# Side-chain swaps in a minibinder against SPC25

The starting design is an 85-residue helical minibinder that lays its first two helices against the kinetochore protein SPC25 from Hymenolepididae. Every structure and binding verdict here comes from a prediction, not a measurement.

Target, possibly one domain of the protein: MFEDTTTFQNPVLDSPDIVLRRFQRCIALEHQQNNATDWNRELAHKVSNLRKILRENRHAIDRLKSRHQKLLNEVRTQEDELQKLCAKIKFLNERLENMPCVNEDVVNSTKAVDAEVSRLSGRVAMYQDTFGLRIVRTKGHQNIQIIFSNCCEDDHTLSSYVVLRLKSEASNCKAQLVKCNPPIKDIEKLVEHYNKSDNTRSFLLILRHQFVKYYKLRKKADSKMSS

Starting binder: MSAAERFFREGLEELIEAAERGEDLREEIEYITALAFHLALDYGAPEVYREFRRRVRRVRTFDDLRLLARDFLERAQEVERRRSS

Predicted starting complex, target first:
């Protein structure tokens, strides 16, 4: 309160009400200043917390980018290795054809398997960033293994796969189901459709989805048994 | 009922749950399209599949996808019934 200068005569002469009002005003101003200081301190804390969260998110993004790049390099390396193996098989097939050899069935079977591996690898490259997909040869020359990673949300270390035996029949290479882990109902029908249509994309999409569904159903069944 | 039709019917039922979970519509479109291809191959219905491919490009919601997929199933079944009779 701005006071009239005529009240400067003597504070002892001021009425008790005037003294009380001046005291109350001083207290209110001190509380207002303290509240503003507390608000600013709280705001600074909130800003600090938001900056911390932003830094954590930036670090998480950087880690994801690094992992993405590593996966891309791994896929490229696997593609290069596959190309080298295909070239070696082609070279060996040429040597077999130039040898006086009476066993044409072996040469044709190897040629058919090499061609099918080449076709699958080319088509897989279109999906490598999305599917966590690998194709490897298994114990036999005619067997391939198609491996999906990250099909189980709860355990990313689980691998789901199918093993196909490639057979040369007439003019075409036919895939025969050897093994499927985990087991998928009517997987033989999916392989039959692949053989008829040569549609690698739809085959791989349905197969991956069936593996994901298997783990979701197993998780649901496990929860029911626990309850 | 063929295995291709069972795969398709199961995928169609899963769309309801996928919508409730807020899953990616684009991924579900790709999956349903792959199932539709297998069913059309099995039932000899390439024209029904081609029409599905044209219409699916305009799907914007899970409800749109469900309706289109149901229509596809009915048309594919009709083609199969004509071939079997």
């Amino acid at each position: 309160m701005f006071e009239d200068t005529t009240t400067f005569q003597n504070p002892v002469l001021d009425s008790p009400d005037i003294v009380l009002r001046r005291f109350q005003r001083c207290i209110a101003l001190e509380h207002q200043q303290n509240n503003a200081t507390d608000w600013n301190r709280e705001l600074a804390h909130k800003v600090s917390n938001l900056r911390k969260i932003l830094r954590e998110n930036r670090h998480a993004i950087d880690r994801l980018k690094s992992r993405h790049q590593k996966l891309l390099n791994e896929v490229r390396t696997q593609e290069d290795e596959l190309q080298k193996l295909c070239a070696k098989i082609k070279f060996l097939n040429e040597r077999l054809e130039n040898m006086p050899c009476v066993n044409e069935d072996v040469v044709n079977s190897t040629k058919a398997v090499d061609a099918e591996v080449s076709r699958l690898s080319g088509r897989v490259a279109m999906y490598q960033d999305t599917f966590g997909l690998r194709i490897v040869r298994t114990k036999g020359h005619q067997n391939i293994q198609i491996i999906f990673s990250n099909c189980c949300e709860d355990d990313h270390t689980l691998s789901s796969y199918v093993v196909l035996r490639l057979k040369s029949e007439a003019s075409n290479c036919k895939a025969q189901l050897v093994k499927c882990n985990p087991p998928i109902k009517d997987i033989e029908k999916l392989v039959e459709h692949y053989n008829k249509s040569d549609n690698t994309r739809s085959f791989l999409l349905i197969l991956r989805h069936q593996f994901v569904k298997y783990y979701k159903l197993r998780k649901k069944a496990d929860s029911k048994m626990s309850s | 009922m063929s295995a291709a039709e069972r795969f398709f019917r199961e995928g169609l039922e899963e769309l309801i749950e996928a919508a409730e979970r807020g899953e990616d519509l684009r991924e579900e479109i790709e999956y349903i399209t792959a199932l539709a291809f297998h069913l059309a191959l099995d039932y000899g219905a390439p024209e029904v599949y081609r029409e599905f491919r044209r219409r699916v490009r305009r799907v914007r919601t899970f409800d749109d996808l469900r309706l289109l997929a149901r229509d596809f199933l009915e048309r594919a079944q009709e083609v199969e019934r004509r071939r079997s009779s």

From binder helix 1, F7 rests on the target's D186, L190 and Q210, while R6, E10 and E14 form salt bridges. Helix 2 runs along the target's H193, S202, I206 and H209.

Each candidate carries one or two swaps and is compared with the template, the best design so far. Swaps are always in the binder.

## E10Q and L41Y

The binder's E10 forms a salt bridge with the target's K213, and its L41 leans on H193. What do E10Q and L41Y do to binding?

They are predicted to impair it severely, and no reliable pose emerges. Glutamine gives up the charge that pairs with K213, but either swap could be responsible.

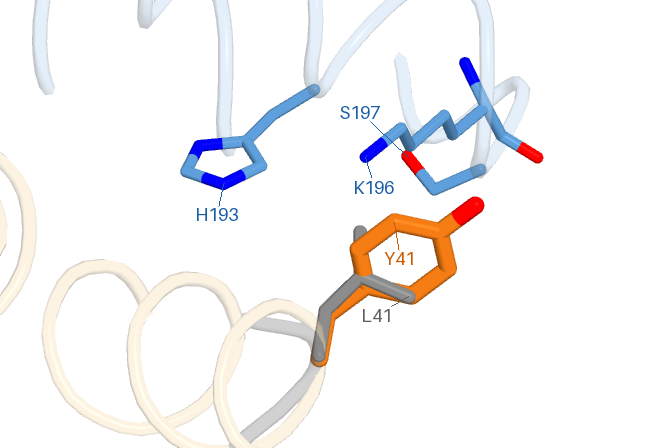
L41Y overlaid on the template's pose near H193, K196 and S197, with the old side chain gray, the new one orange and target residues blue. Only one of the repeated predictions is pictured each time, with dashes for its possible hydrogen bonds; the text goes by what most predictions agree on, which may be fewer bonds.

## F7Y and A34I

F7 touches the target's D186, L190 and Q210, and A34 sits against S202 and I206. Can the F7Y/A34I candidate out-bind the template?

No, it falls far short in the prediction, with no dependable placement. Both swaps add bulk at the interface, so crowding is plausible at either site.

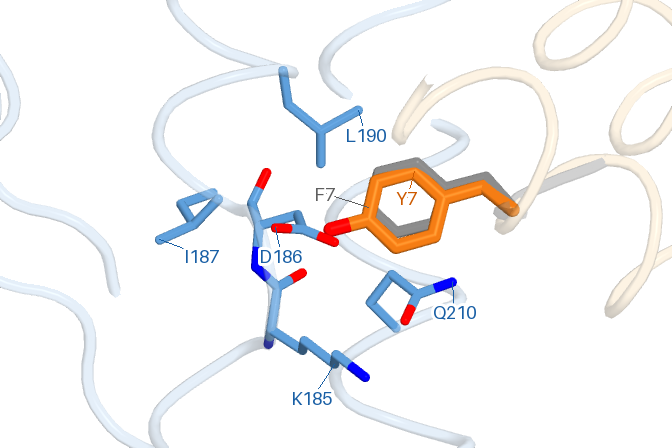
F7Y overlaid on the template's pose near the target's D186, L190 and Q210.

## L39I

L39, on binder helix 2, makes no lasting contact with the target. Is the L39I version a better binder?

No, it is predicted to be a much poorer one, without a convincing pose. Contacts don't explain this, though beta-branched isoleucine may disturb the binder's own helix packing.

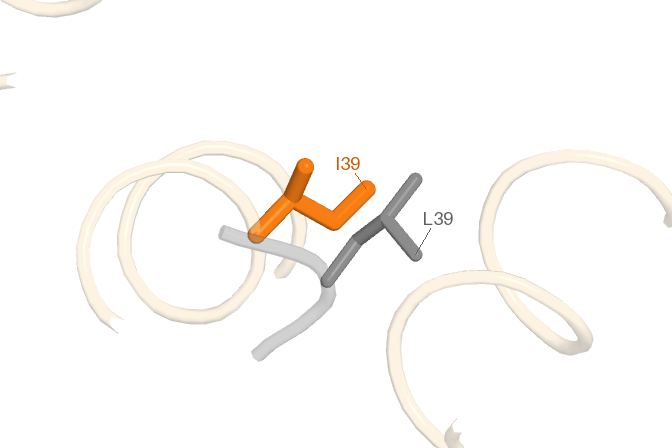
L39I, with no target residue close enough to draw.

## A4Q and F7Y

A4 only grazes the target's H193, while F7 lies against D186, L190 and Q210. How do A4Q and F7Y affect binding?

They leave predicted binding about unchanged, and the template stays. However, the binder adopts a different pose, where neither new residue keeps hold of the target. The tie therefore says little about tyrosine's fit in the original site.

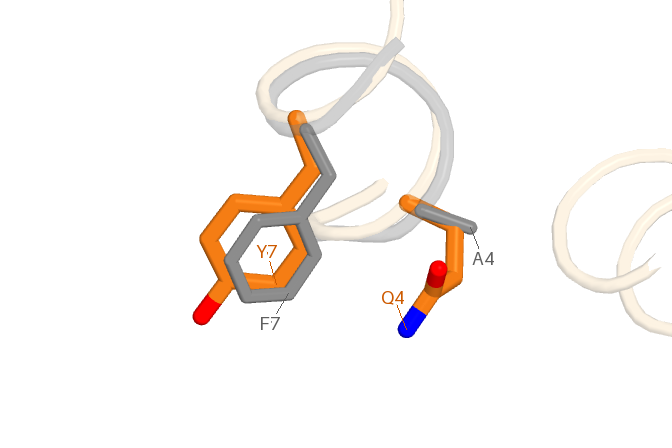
F7Y and A4Q, with the old binder overlaid on the new pose and no target residue close enough to draw.

## F7W

F7W puts a larger ring system where phenylalanine meets the target's D186, L190 and Q210. Can it beat the template?

Yes, it is predicted to, and F7W is carried forward. Tryptophan keeps D186 and L190 and trades Q210 for K189. Its broad face probably covers more of the nonpolar surface offered by the leucine and the lysine's carbon chain.

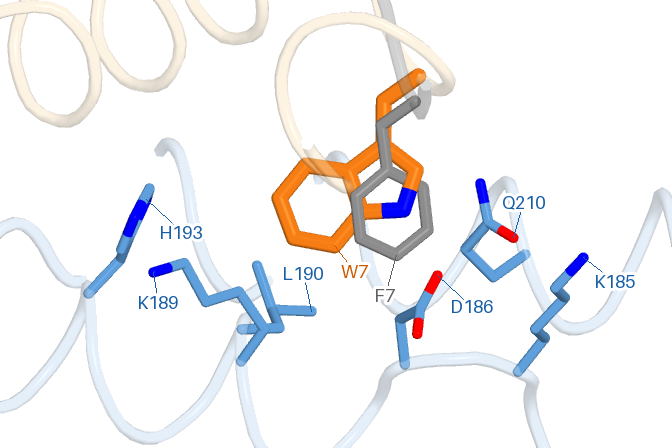
F7W among the target's D186, K189, L190 and Q210.

## R6W and E10T

R6 bridges to the target's D186 and lies against the like-charged K185, while E10 pairs with K213. Is the R6W/E10T candidate the stronger binder?

No, it is computed to be far weaker, with no trustworthy pose. Neither new side chain can form a salt bridge, a likely cost that can't be apportioned between them.

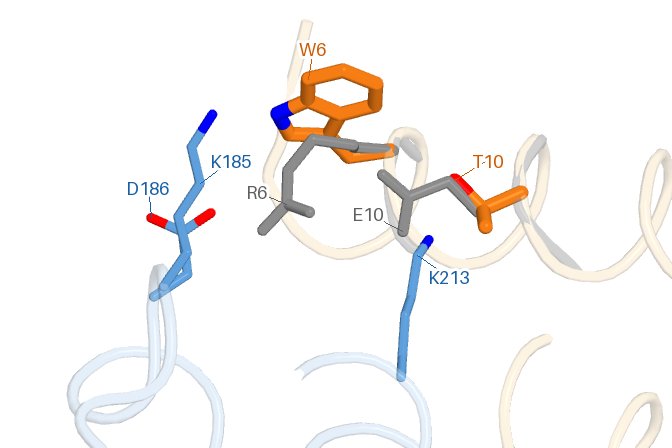
R6W and E10T overlaid on the template's pose beside the target's K185, D186 and K213.

## F37I

F37, on helix 2, covers the target's S197 and N199. What does F37I do to binding?

It lowers predicted binding. Isoleucine merely brushes N199 and S202, and new contacts from the binder's E14 to H209 and E30 to L205 don't compensate. A flat ring seems to reach across this polar patch better than a short, branched chain.

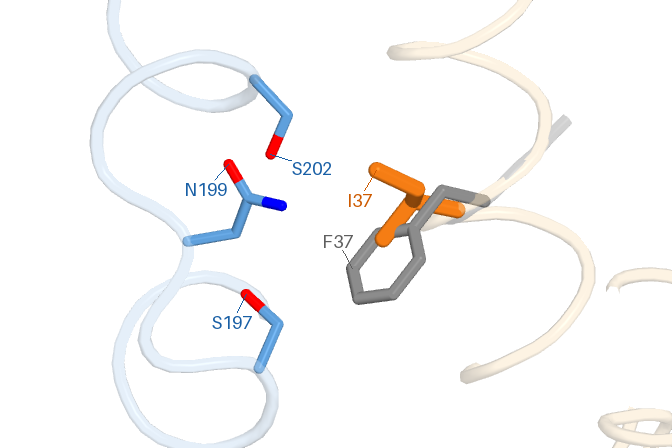
F37I beside the target's S197, N199 and S202.

## R6L and W7Y

R6 touches the target's K185 and pairs with D186, and W7 spans D186, K189 and L190. Can R6L with W7Y outdo the template?

No, the prediction puts it far behind and yields no credible pose. The candidate removes a charge and shrinks the neighboring ring, and either could matter.

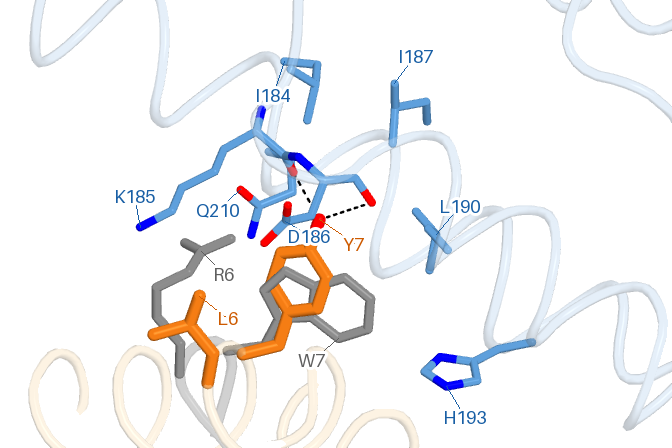
W7Y and R6L near the target's K185, D186, L190 and H193.

## D42Y

D42 forms a salt bridge with the target's K189 and touches H193. Is the D42Y version a better binder?

No, it is modelled as a poorer one. Tyrosine still meets H193 but loses the bridge, and its extra bulk apparently buys nothing in return.

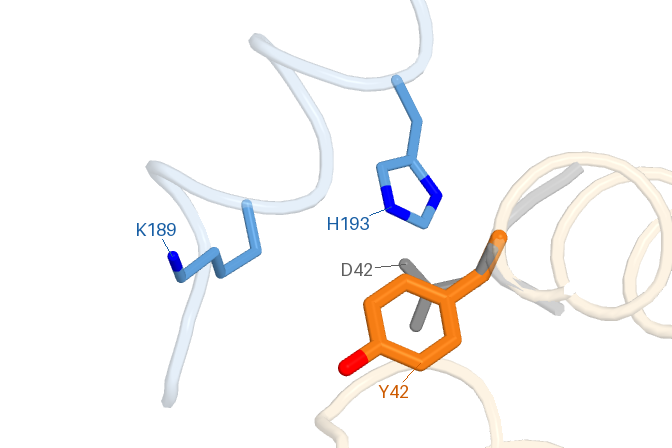
D42Y beside the target's K189 and H193.

## R6Q and W7H

R6 sits against the target's K185 and D186, next to W7 on D186, K189 and L190. What happens to binding with R6Q and W7H?

It drops sharply in the prediction, and the pose is uncertain. Glutamine lacks arginine's charge and histidine offers less nonpolar surface than tryptophan, so both are suspects.

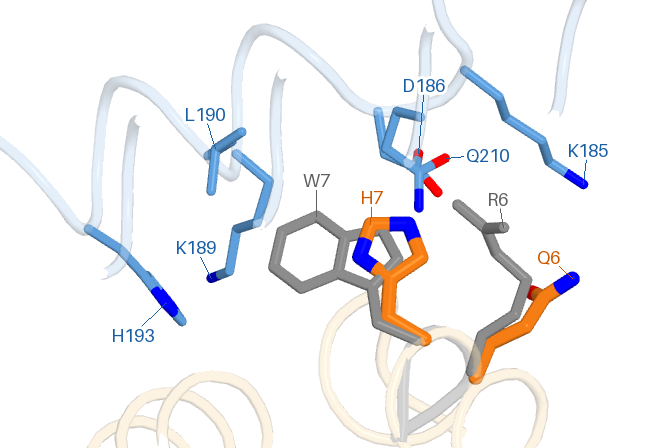
W7H and R6Q overlaid on the template's pose near the target's K185, D186, K189 and L190.

## R6K

R6K keeps the positive charge at the residue that bridges to the target's D186 and rests on K185. Can it out-bind the template?

No, it is expected to fall short. Lysine makes only glancing contact with D186, and the bridge is gone. Charge alone seems insufficient, with arginine's reach and flat, hydrogen-bonding tip probably mattering too.

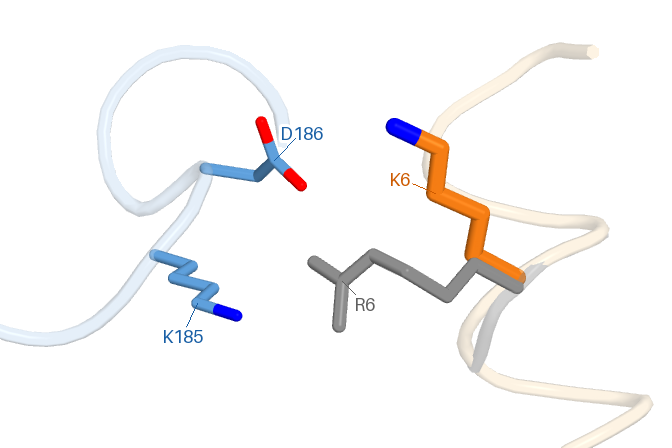
R6K beside the target's K185 and D186.

## L35Y and H38F

L35 touches the target's I206. H38 lies against H193 and I206 and hydrogen-bonds to H193 and S202. Is the L35Y/H38F candidate the better binder?

Yes, it is predicted to be, and both swaps join the template. Y35 rests on I206 and H209 and hydrogen-bonds to H209 and Q210. F38 nestles among K189, L190, H193 and I206, a partly greasy site that plausibly suits a nonpolar ring.

Elsewhere on the binder, W7 trades K189 for I206, Y31 leaves I206, and D42 loses its bridge to K189. E17 and E23 gain bridges to the target's K220 and K216. The credit belongs to the two swaps jointly.

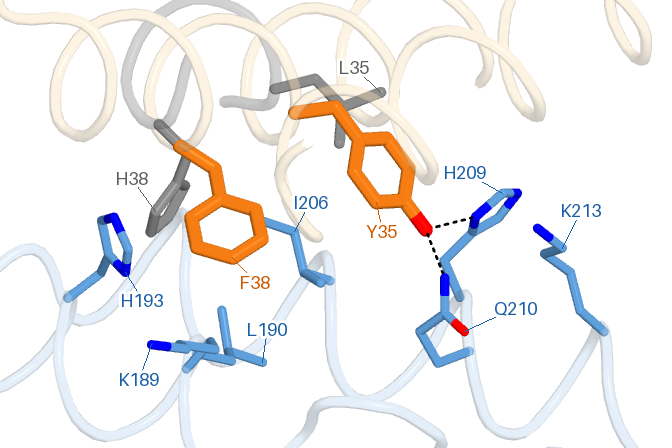
H38F and L35Y among the target's L190, H193, I206, H209 and Q210.

## Y35K

Y35 lies on the target's I206 and H209, with hydrogen bonds to H209 and Q210. What does Y35K do to binding?

It greatly weakens predicted binding, leaving no reliable pose. A flexible, charged chain probably cannot replace a ring that both covers surface and positions a hydroxyl.

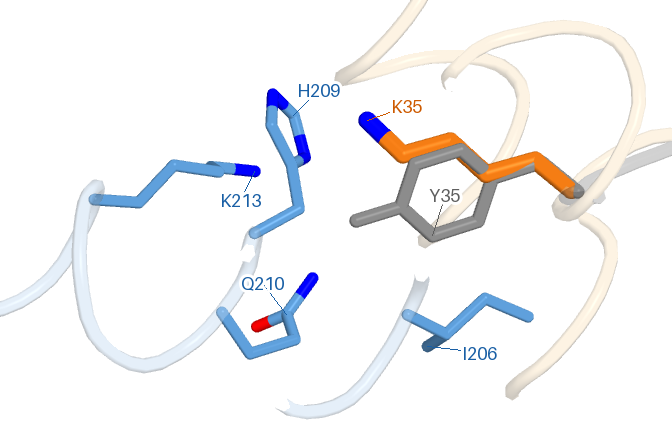
Y35K overlaid on the template's pose near the target's I206, H209, Q210 and K213.

## E10D and E23K

E10 pairs with the target's K213, and E23, in a binder loop, pairs with K216. Can E10D with E23K beat the template?

No, the prediction is roughly a tie, so neither is kept. D10 preserves the bridge to K213, suggesting that a shorter acid can serve. K23 now faces a like charge in K216, and the binder's E17 loses K220, so those outlying bridges look dispensable.

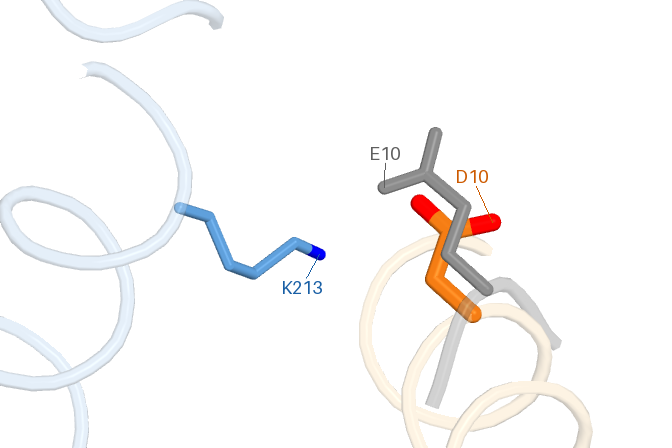
E10D beside the target's K213.

## L41Y and F72Y

L41 leans on the target's H193, while F72, on helix 4, has no regular target contact. Is the L41Y/F72Y version a better binder?

Yes, it is computed to be, and both swaps are carried forward. Y41 reaches K196 and S197 and hydrogen-bonds to the K196 backbone, while Y72 stays off the interface. The binder's W7 shifts from I206 to K189 and H193, and its E23 comes near the like-charged E153.

Y41's contacts offer the likelier explanation, but neither swap is tested alone. The earlier E10Q/L41Y result may thus reflect E10Q or the different template.

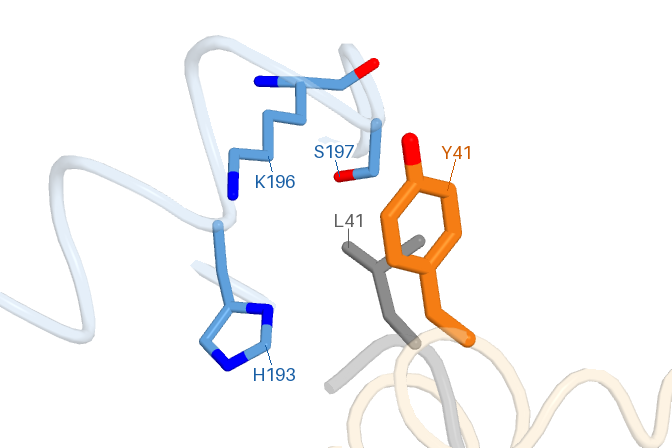
L41Y beside the target's H193, K196 and S197.

## A4M and Y35K

A4 just skims the target's H193, and Y35 engages I206, H209 and Q210. How do A4M and Y35K change binding?

They are predicted to impair it heavily. M4 settles on H193, which the binder's W7 no longer touches, and its E30 loses L205. K35 keeps I206 and a hydrogen bond to H209, but loses the Q210 bond and the packing against H209. Since Y35K also fares badly alone, it is the main suspect.

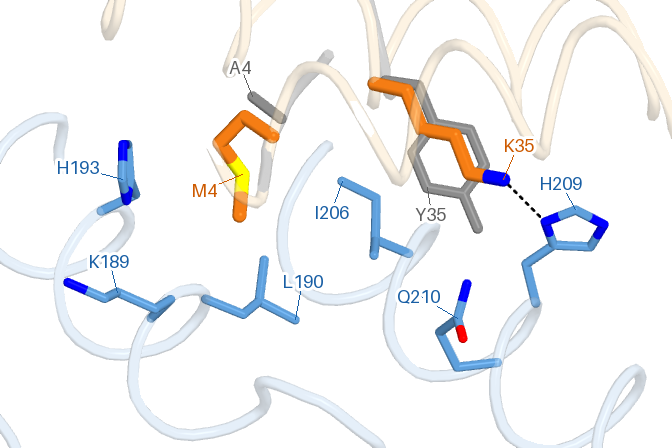
Y35K and A4M near the target's H193, I206, H209 and Q210.

## R6Y

R6 still bridges to the target's D186 and rests on K185. Can the R6Y candidate out-bind the template?

No, it trails far behind in the prediction. Tyrosine scarcely reaches K185 and makes no bridge, while the binder's W7 loses H193 and its E30 loses L205. Arginine's grip on D186 may help seat the whole binder.

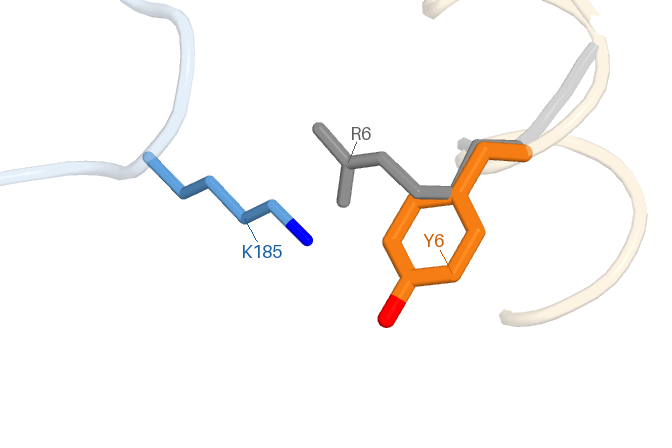
R6Y near the target's K185, with the old binder overlaid on the new pose.

## V59A and E74R

Neither V59, in a loop, nor E74, on helix 4, holds a contact with the target. Is the V59A/E74R version the stronger binder?

No, it is predicted to be weaker. Both positions stay off the interface, yet the binder's E14 switches from K213 to K216 and its W7 loses H193. The effect is presumably indirect, and the contacts don't reveal its cause.

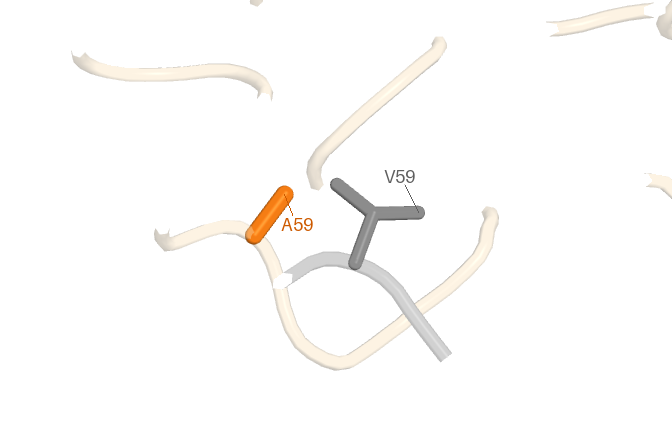
V59A, with no target residue close enough to draw.

## The final template

The best design carries F7W, L35Y, H38F, L41Y and F72Y. It is predicted to bind far better than the start, with a confidently modelled interface.

Final binder: MSAAERWFREGLEELIEAAERGEDLREEIEYITAYAFFLAYDYGAPEVYREFRRRVRRVRTFDDLRLLARDYLERAQEVERRRSS

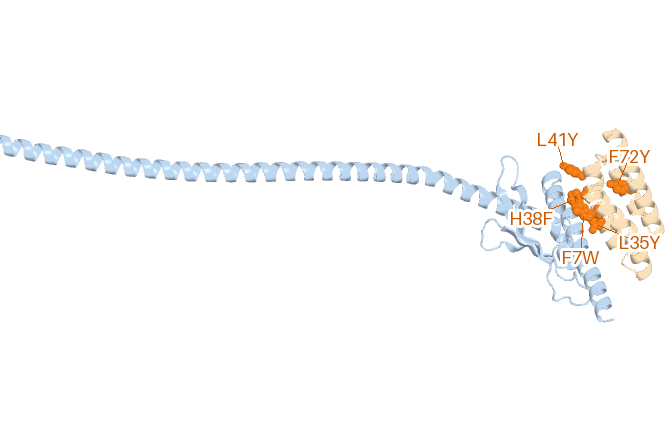
The final complex, with the target pale blue, the binder pale orange and the side chains that differ from the start as orange spheres.

## What SPC25 wants from a binder

The predictions favor an aromatic center. On the binder, W7 covers the target's K189, L190 and H193, and F38 fills the space by L190, F203 and I206. F37 lies across S197 and N199. Tyrosines suit positions 35 and 41, where they combine packing with hydrogen bonds to H209 and Q210, and to the K196 backbone. The support for Y35, F38 and Y41 comes partly or wholly from paired swaps.

Around that center, the predictions favor arginine at binder position 6 for the target's D186, an acid at 10 for K213, and aspartate over tyrosine at 42. The final model also keeps E14 on K213, E30 on R201 and a small A34 against S202, L205 and I206.

They argue against replacing R6, even with lysine, and against lysine at 35 or isoleucine at 37. Positions away from the interface also need care, since L39I and V59A/E74R both reduce predicted binding.